# Sequence variants of a minibinder against the ribonuclease P protein component

A tyrosine projects from a helix of the target, the ribonuclease P protein component of an unclassified member of the Acidobacteriota, and several binder side chains gather around its ring. The binder is a three-helix protein of 65 residues. All structures and binding effects described here are predicted by computation, and none is measured in the laboratory.

Target sequence: MPLRGKTTLSVTGKTLGFPKAVRLLRTAEFKKVYAEGRRYSLDSLIAFARNNRLIHSRIGFTLPRALGKAVERNRMRRRLREAIRQHLKDLGPGWDVVFHPRRATLTADFGRLEEIVQKFFLSLARQLPPSGTNEPTKSQR

Starting binder sequence: SMRRLYEETRKAYKGMPSKEDVKGFLLYLEDRIEEFEEEGGEENKKETKKLKAELFMLKLVLAEQ

Predicted starting complex, target first:
């Protein structure tokens, strides 16, 4: 039975995949990204991103059947997850992101995918103020 | 009527920016249904029913345009 990018790592309980906290899971949250977020055309793939106002970011994927056979889609999912995992620190908190690969993503070099993801994450991170932005609270009690 | 159904569906999606964004969400629904069916389980079966109902409604809306 194929696993979604975790085949060789599940035996010992050492999971190197996305932890549940950084995955976009609920349909309602995906819907908000499409409805309220911005669409970005990133060379070989498309992304939708929305400020989620949380203390971390969440990543989701949409892989349409038109992209290819199941084997090709599973390989693409695995390559994208790896590129994203390596650069998730560059994104920082506060973003819900949904990636839509294109057919061109199937043939993209992995180094190129990493570069696209990293540049995109850095561009999103620059749009938010640092978490240390002061919000003085005046309390007179 | 079809016009009323269409308007109610568009209200439910509250100003999705374009048909392209609606089609994006439609692709999400199809992909997620397939993933849940492959994984199985009772929670995924419940979610699949909800997703299929929403997918059917969206397809009707897009077909009327």
């Amino acid at each position: 039975m194929p696993l979604r990018g975790k085949t060789t790592l599940s035996v010992t309980g050492k999971t190197l995949g996305f932890p549940k906290a950084v995955r976009l899971l609920r349909t309602a949250e995906f819907k908000k990204v499409y409805a309220e977020g911005r669409r970005y055309s990133l060379d070989s793939l498309i992304a939708f991103a929305r400020n989620n106002r949380l203390i971390h970011s969440r990543i989701g994927f949409t892989l349409p059947r038109a992209l290819g056979k199941a084997v090709e889609r599973n390989r693409m999912r695995r390559r994208l997850r790896e590129a994203i995992r390596q650069h998730l620190k560059d994104l920082g908190p506060g973003w819900d992101v949904v990636f839509h690969p294109r057919r061109a993503t199937l043939t993209a070099d992995f180094g190129r995918l990493e570069e696209i993801v990293q540049k995109f994450f850095l561009s999103l991170a620059r749009q938010l103020p640092p978490s240390g932005t002061n919000e003085p609270t005046k309390s007179q009690r | 009527s079809m016009r009323r159904l269409y308007e109610e569906t568009r209200k439910a999606y509250k100003g999705m920016p374009s048909k392209e964004d609606v089609k994006g969400f439609l692709l999400y629904l199809e992909d997620r249904i397939e993933e849940f069916e492959e994984e199985g389980g009772e929670e995924n079966k419940k979610e699949t029913k909800k997703l299929k109902a929403e997918l059917f409604m969206l397809k009707l809306v897009l077909a009327e345009q």

The tyrosine, target Y34, shares its helix with T27, F30, K31 and A35. Binder residues M16, F25 and Y28 all touch it. Further along the binder's second helix, D31 meets target T62 and L63, and E34 pairs with target R65 and R73. Each trial edits the incumbent, the best binder design so far.

1. The edit is D to N at position 21, in the second helix, where the aspartate only grazes target Y34, R39 and F48. The modelled interaction gets much stronger, and the variant becomes the incumbent. The asparagine hydrogen-bonds to the backbone of target Y34 and G37 and rests against F48, while binder D31 gains a salt bridge to target R77. The likely reason is that an amide can donate hydrogen bonds to backbone carbonyls, which a carboxylate cannot.

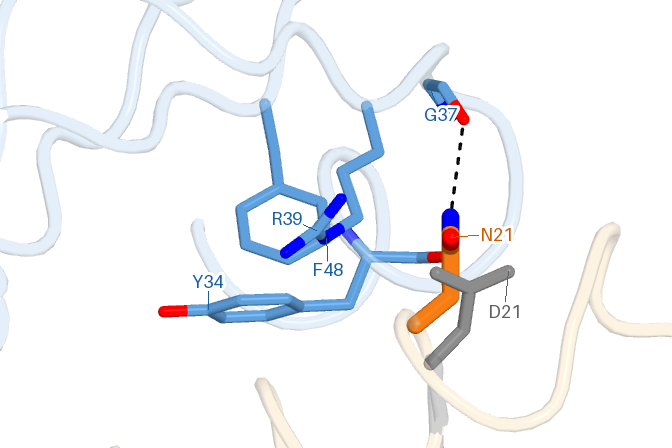
D to N at position 21, with the old side chain in gray, the new one in orange, and target Y34, G37, R39 and F48 in blue. Only one of the repeated predictions is pictured each time, with dashes for its possible hydrogen bonds; the discussion ignores those that don't recur across predictions.

2. L to E at position 27 replaces a second-helix leucine that lies against target P64. The edit is predicted to be neutral and is not kept. The glutamate still touches P64, and adds a hydrogen bond to target H100 and a salt bridge to R102. These gains may only repay the cost of stripping water from a charged group.

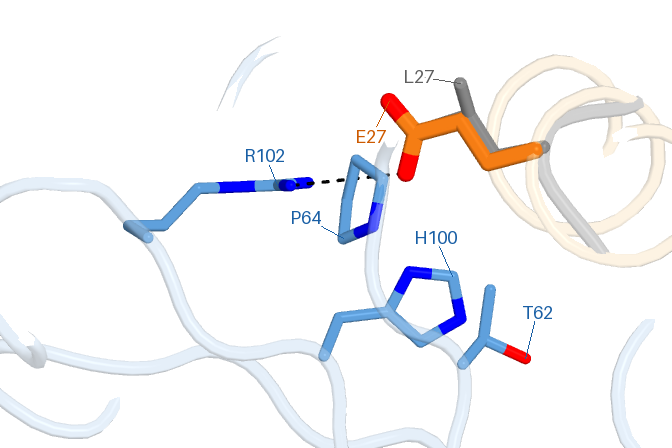
L to E at position 27, beside target T62, P64, H100 and R102.

3. In the loop after the first helix, P to K at position 17 removes a proline in contact with target A35. The modelled interaction is essentially unchanged, so the incumbent stands. The lysine's backbone hydrogen-bonds to that of A35, but its charged side chain finds no steady partner, which may be why it adds nothing.

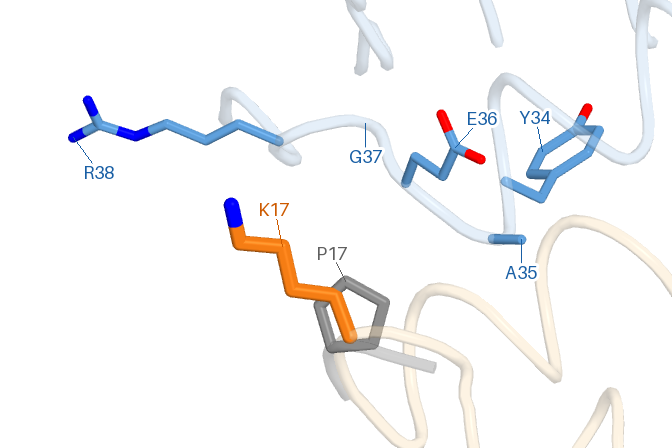
P to K at position 17, with target residues Y34 through R38.

4. F to W at position 25 enlarges a second-helix ring that sits against target K31 and Y34. The predicted effect is neutral, and phenylalanine stays. Tryptophan keeps both contacts and also reaches target T27 and F30, while binder D31 loses its salt bridge to target R77. The site appears to have room for a larger ring without rewarding it.

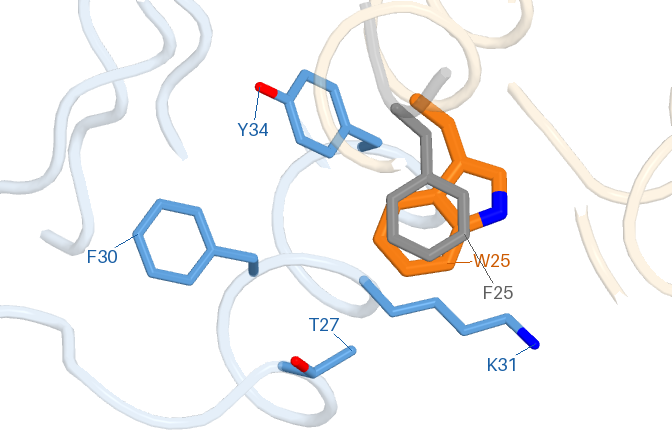
F to W at position 25, among target T27, F30, K31 and Y34.

5. Two edits come together, F to L at position 36 in the second helix and L to F at position 58 in the third. Neither original residue touches the target consistently. The pair is predicted to be beneficial, and both edits pass into the incumbent. Binder L36 makes no steady contact, F58 leans on target K31, and the salt bridge from binder D31 to target R77 is lost. A ring against the lysine's hydrocarbon stem could help, as could altered packing within the binder, but the trial does not separate the two edits.

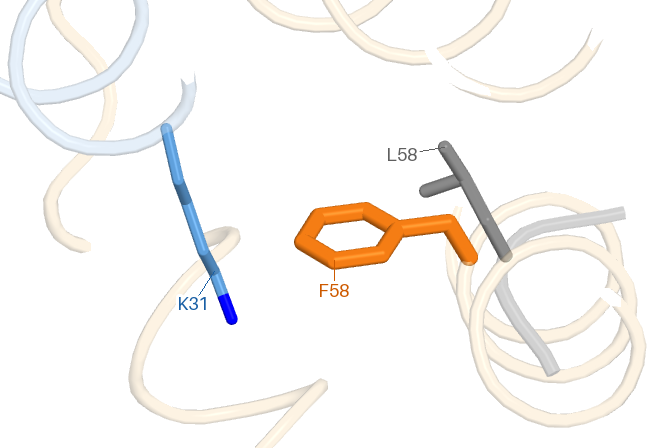
L to F at position 58, with target K31.

6. F to I at position 25 exchanges the ring lying on target K31 and Y34 for a branched aliphatic group. The modelled interaction gets much weaker, and the edit is discarded. Isoleucine retains only Y34, the binder shifts on the target, and binder Y13 replaces M16 against target A35. Isoleucine branches right beside the backbone, a shape that may fit poorly at this helical position.

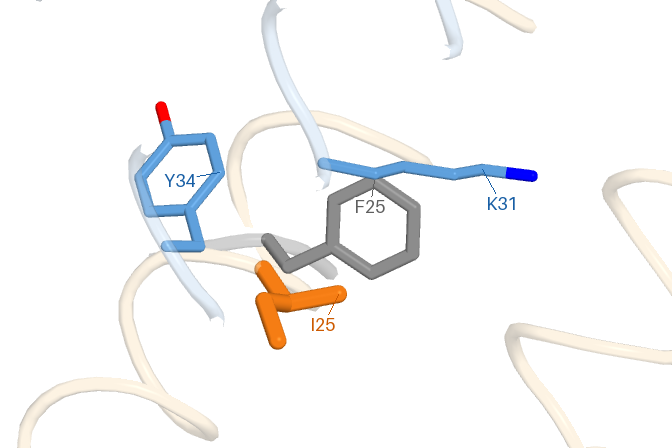
F to I at position 25, next to target K31 and Y34.

7. D to N at position 31 removes the charge from a residue that touches target T62 and L63 and hydrogen-bonds to the L63 backbone. This is predicted to be neutral, leaving the incumbent in place. Asparagine reproduces all of those contacts, which suggests that the negative charge is dispensable here.

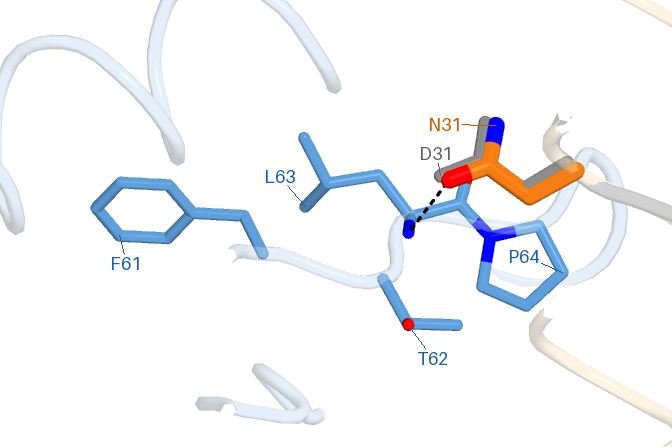
D to N at position 31, alongside target F61, T62, L63 and P64.

8. M to F at position 16 alters a loop residue resting on target Y34 and A35. The modelled interaction gets stronger, and the edit is carried forward. Phenylalanine touches the same residues, so the contacts alone do not explain the gain. A rigid, flat ring may cover this patch better than a flexible methionine.

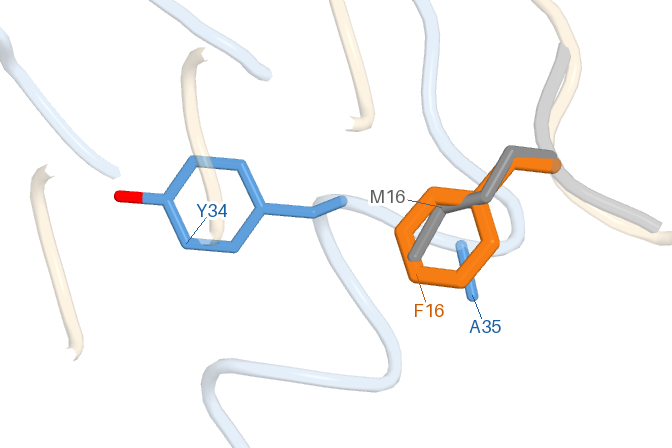
M to F at position 16, with target Y34 and A35.

9. G to R at position 24 adds a long, charged side chain to the second helix, where glycine has only marginal contact with target Y34, F48 and H100. The edit is predicted to be strongly deleterious, and glycine is retained. Arginine presses against all of them and hydrogen-bonds to H100, and binder F25 gains target T27. However, binder N21 loses its hydrogen bond to target G37 and its contact with F48, and binder L27 parts from target H100. The added bulk probably crowds its neighbours out of position.

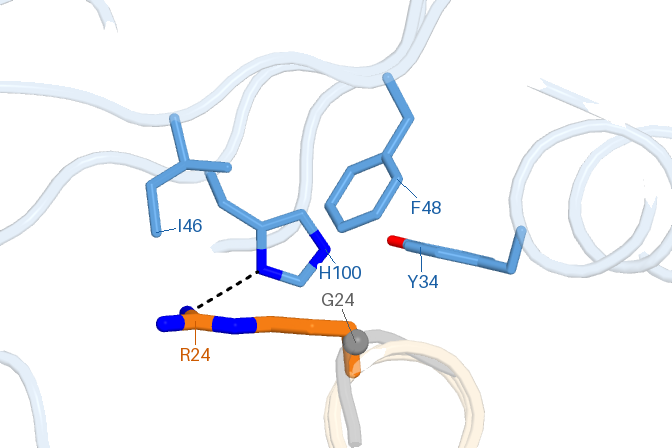
G to R at position 24, among target Y34, I46, F48 and H100.

10. G to S at position 15 is combined with G to F at position 24. The first glycine, in the first helix, skims target A35, and the second lies lightly over target Y34, F48 and H100. Together the edits weaken the modelled interaction, and neither is kept. Serine still hardly reaches A35, whereas phenylalanine contacts target Y34, R39, I46, F48 and H100. Binder F16 and F25 gain target K31 and T27 respectively, but binder N21 again loses target G37 and F48. That repeated loss points to crowding at position 24, although the serine may contribute.

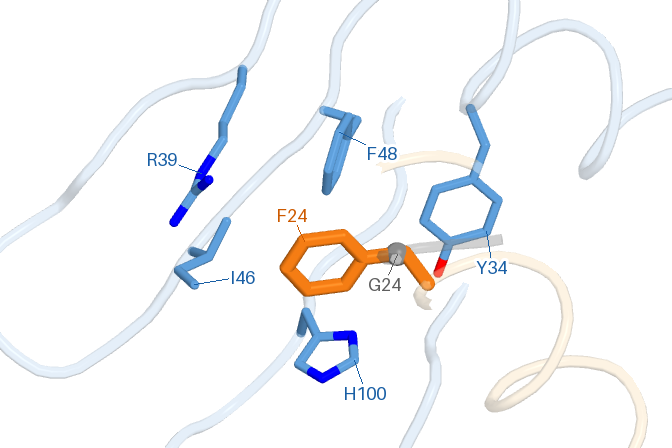
G to F at position 24, with target Y34, R39, I46, F48 and H100.

11. Y to D at position 28 replaces a second-helix tyrosine that hydrogen-bonds to target T27 and nestles among T27, F30 and Y34. The predicted effect is strongly deleterious, and the incumbent is unchanged. The variant cannot be placed reliably on the target, so its contacts are unknown. Presumably it suffers both from losing the ring and from bringing a charge to a largely nonpolar patch.

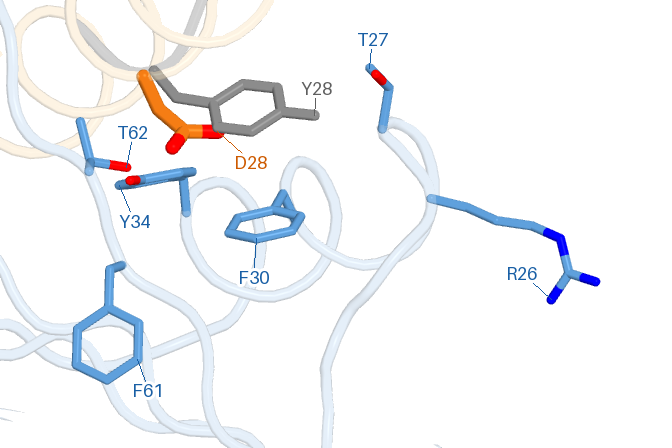
Y to D at position 28, overlaid on the earlier design's pose, near target T27, F30 and Y34.

12. Y to S at position 28 is paired with D to S at position 31. The tyrosine contacts target T27, F30 and Y34, and the aspartate target T62 and L63. The modelled interaction gets weaker, and both edits are dropped. Binder S28 touches target Y34 and T62, and binder S31 only T62, so the hydrogen bonds to target T27 and L63 are gone. Serine seems too short for either role, though the loss cannot be divided between the edits.

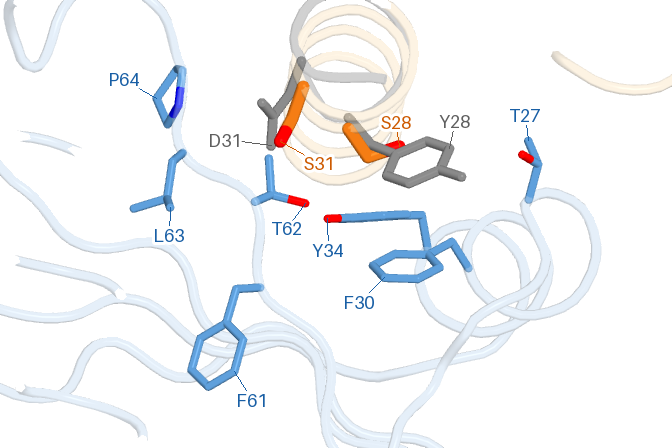
Y to S at position 28 and D to S at position 31, with target T27, F30, Y34, T62 and L63.

13. In the third helix, E to M at position 54 replaces a glutamate that forms a salt bridge with target K31. The edit is predicted to be neutral and is not adopted. Methionine makes no lasting target contact, so the bridge appears to be worth little, as is common for ion pairs exposed to water.

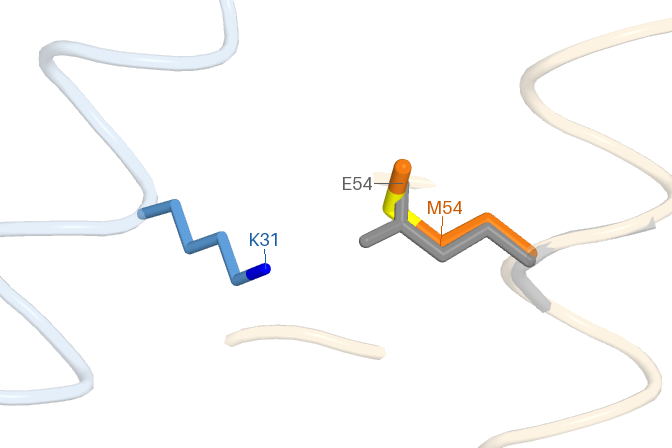
E to M at position 54, with target K31.

14. F to L at position 25 again replaces the ring that contacts target K31 and Y34. The modelled interaction holds about level, and the incumbent keeps its phenylalanine. Leucine touches only Y34, and binder P17 gains a contact with target E36. Since leucine and isoleucine both give up target K31, the penalty in trial 6 more plausibly reflects isoleucine's shape than the loss of that contact or of aromaticity.

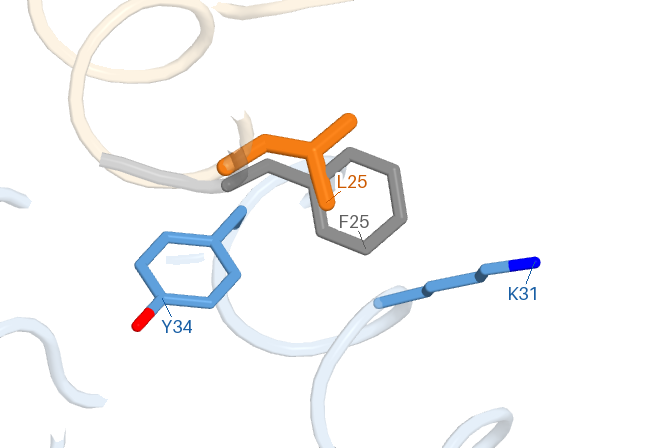
F to L at position 25, beside target K31 and Y34.

15. F to W at position 58 enlarges a ring that, in the current incumbent, only brushes target K31. The prediction is neutral, and the edit is set aside. Tryptophan's contact with K31 is just as faint, suggesting that this position is too peripheral for extra ring area to matter.

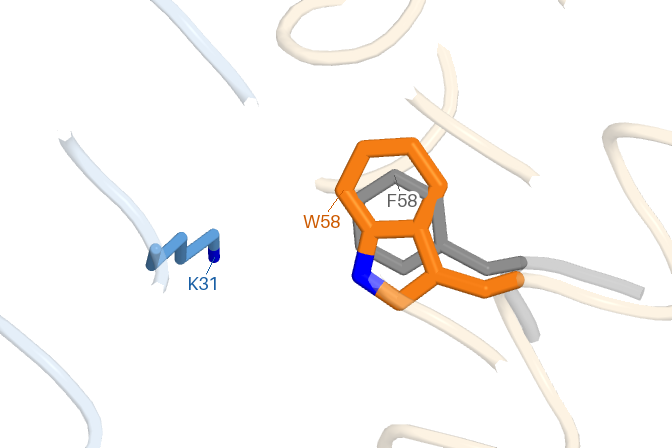
F to W at position 58, with target K31.

16. R to Y at position 32 replaces a second-helix arginine that scarcely reaches target T27. The edit is predicted to be highly deleterious, and arginine stays. No dependable bound arrangement emerges, and the arginine's sparse contacts do not explain so large an effect. The ring might obstruct the target's approach, or the arginine might support the binder's own fold.

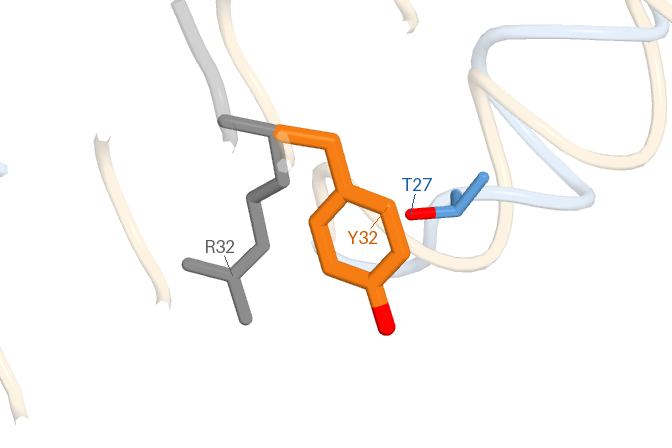
R to Y at position 32, overlaid on the earlier design's pose, with target T27.

The best design overall is the incumbent established in trial 8. It carries M to F at position 16, D to N at position 21, F to L at position 36 and L to F at position 58. Its interface is predicted with confidence, and its modelled interaction is much stronger than that of the starting design.

Final binder sequence: SMRRLYEETRKAYKGFPSKENVKGFLLYLEDRIEELEEEGGEENKKETKKLKAELFMFKLVLAEQ

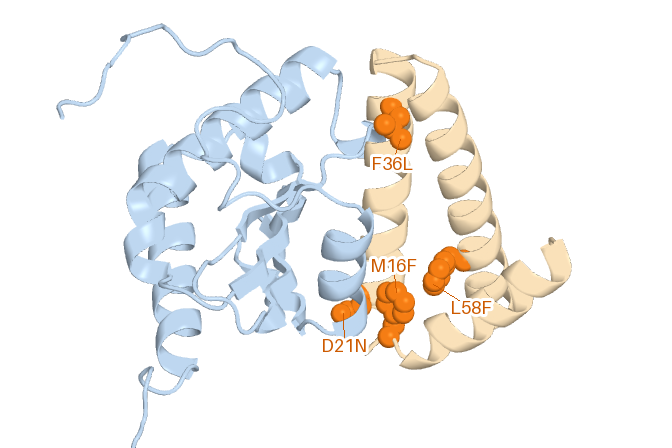
The whole final complex, with the target in pale blue, the binder in pale orange, and side chains that differ from the start as orange spheres.

Against this target, the predictions favor a binder that surrounds target Y34 with nonpolar side chains and hydrogen-bonds to the nearby backbone. On the binder, that means asparagine at position 21, phenylalanine at 16, tyrosine at 28, and phenylalanine, tryptophan or leucine at 25. Aspartate or asparagine at 31 reaches the backbone of target L63. Binder E34 retains its salt bridges to target R65 and R73, although no trial tests their value, and leucine at 36 and phenylalanine at 58 are supported only as a pair.

The predictions favor keeping glycine at binder position 24 and arginine at 32. They disfavor bulk at 24, isoleucine at 25, aspartate at 28, serines at 28 and 31 together, and tyrosine at 32. Salt bridges from positions 27 and 54 make little predicted difference, and extra contacts are best avoided when they cost binder N21 its fit against the target backbone.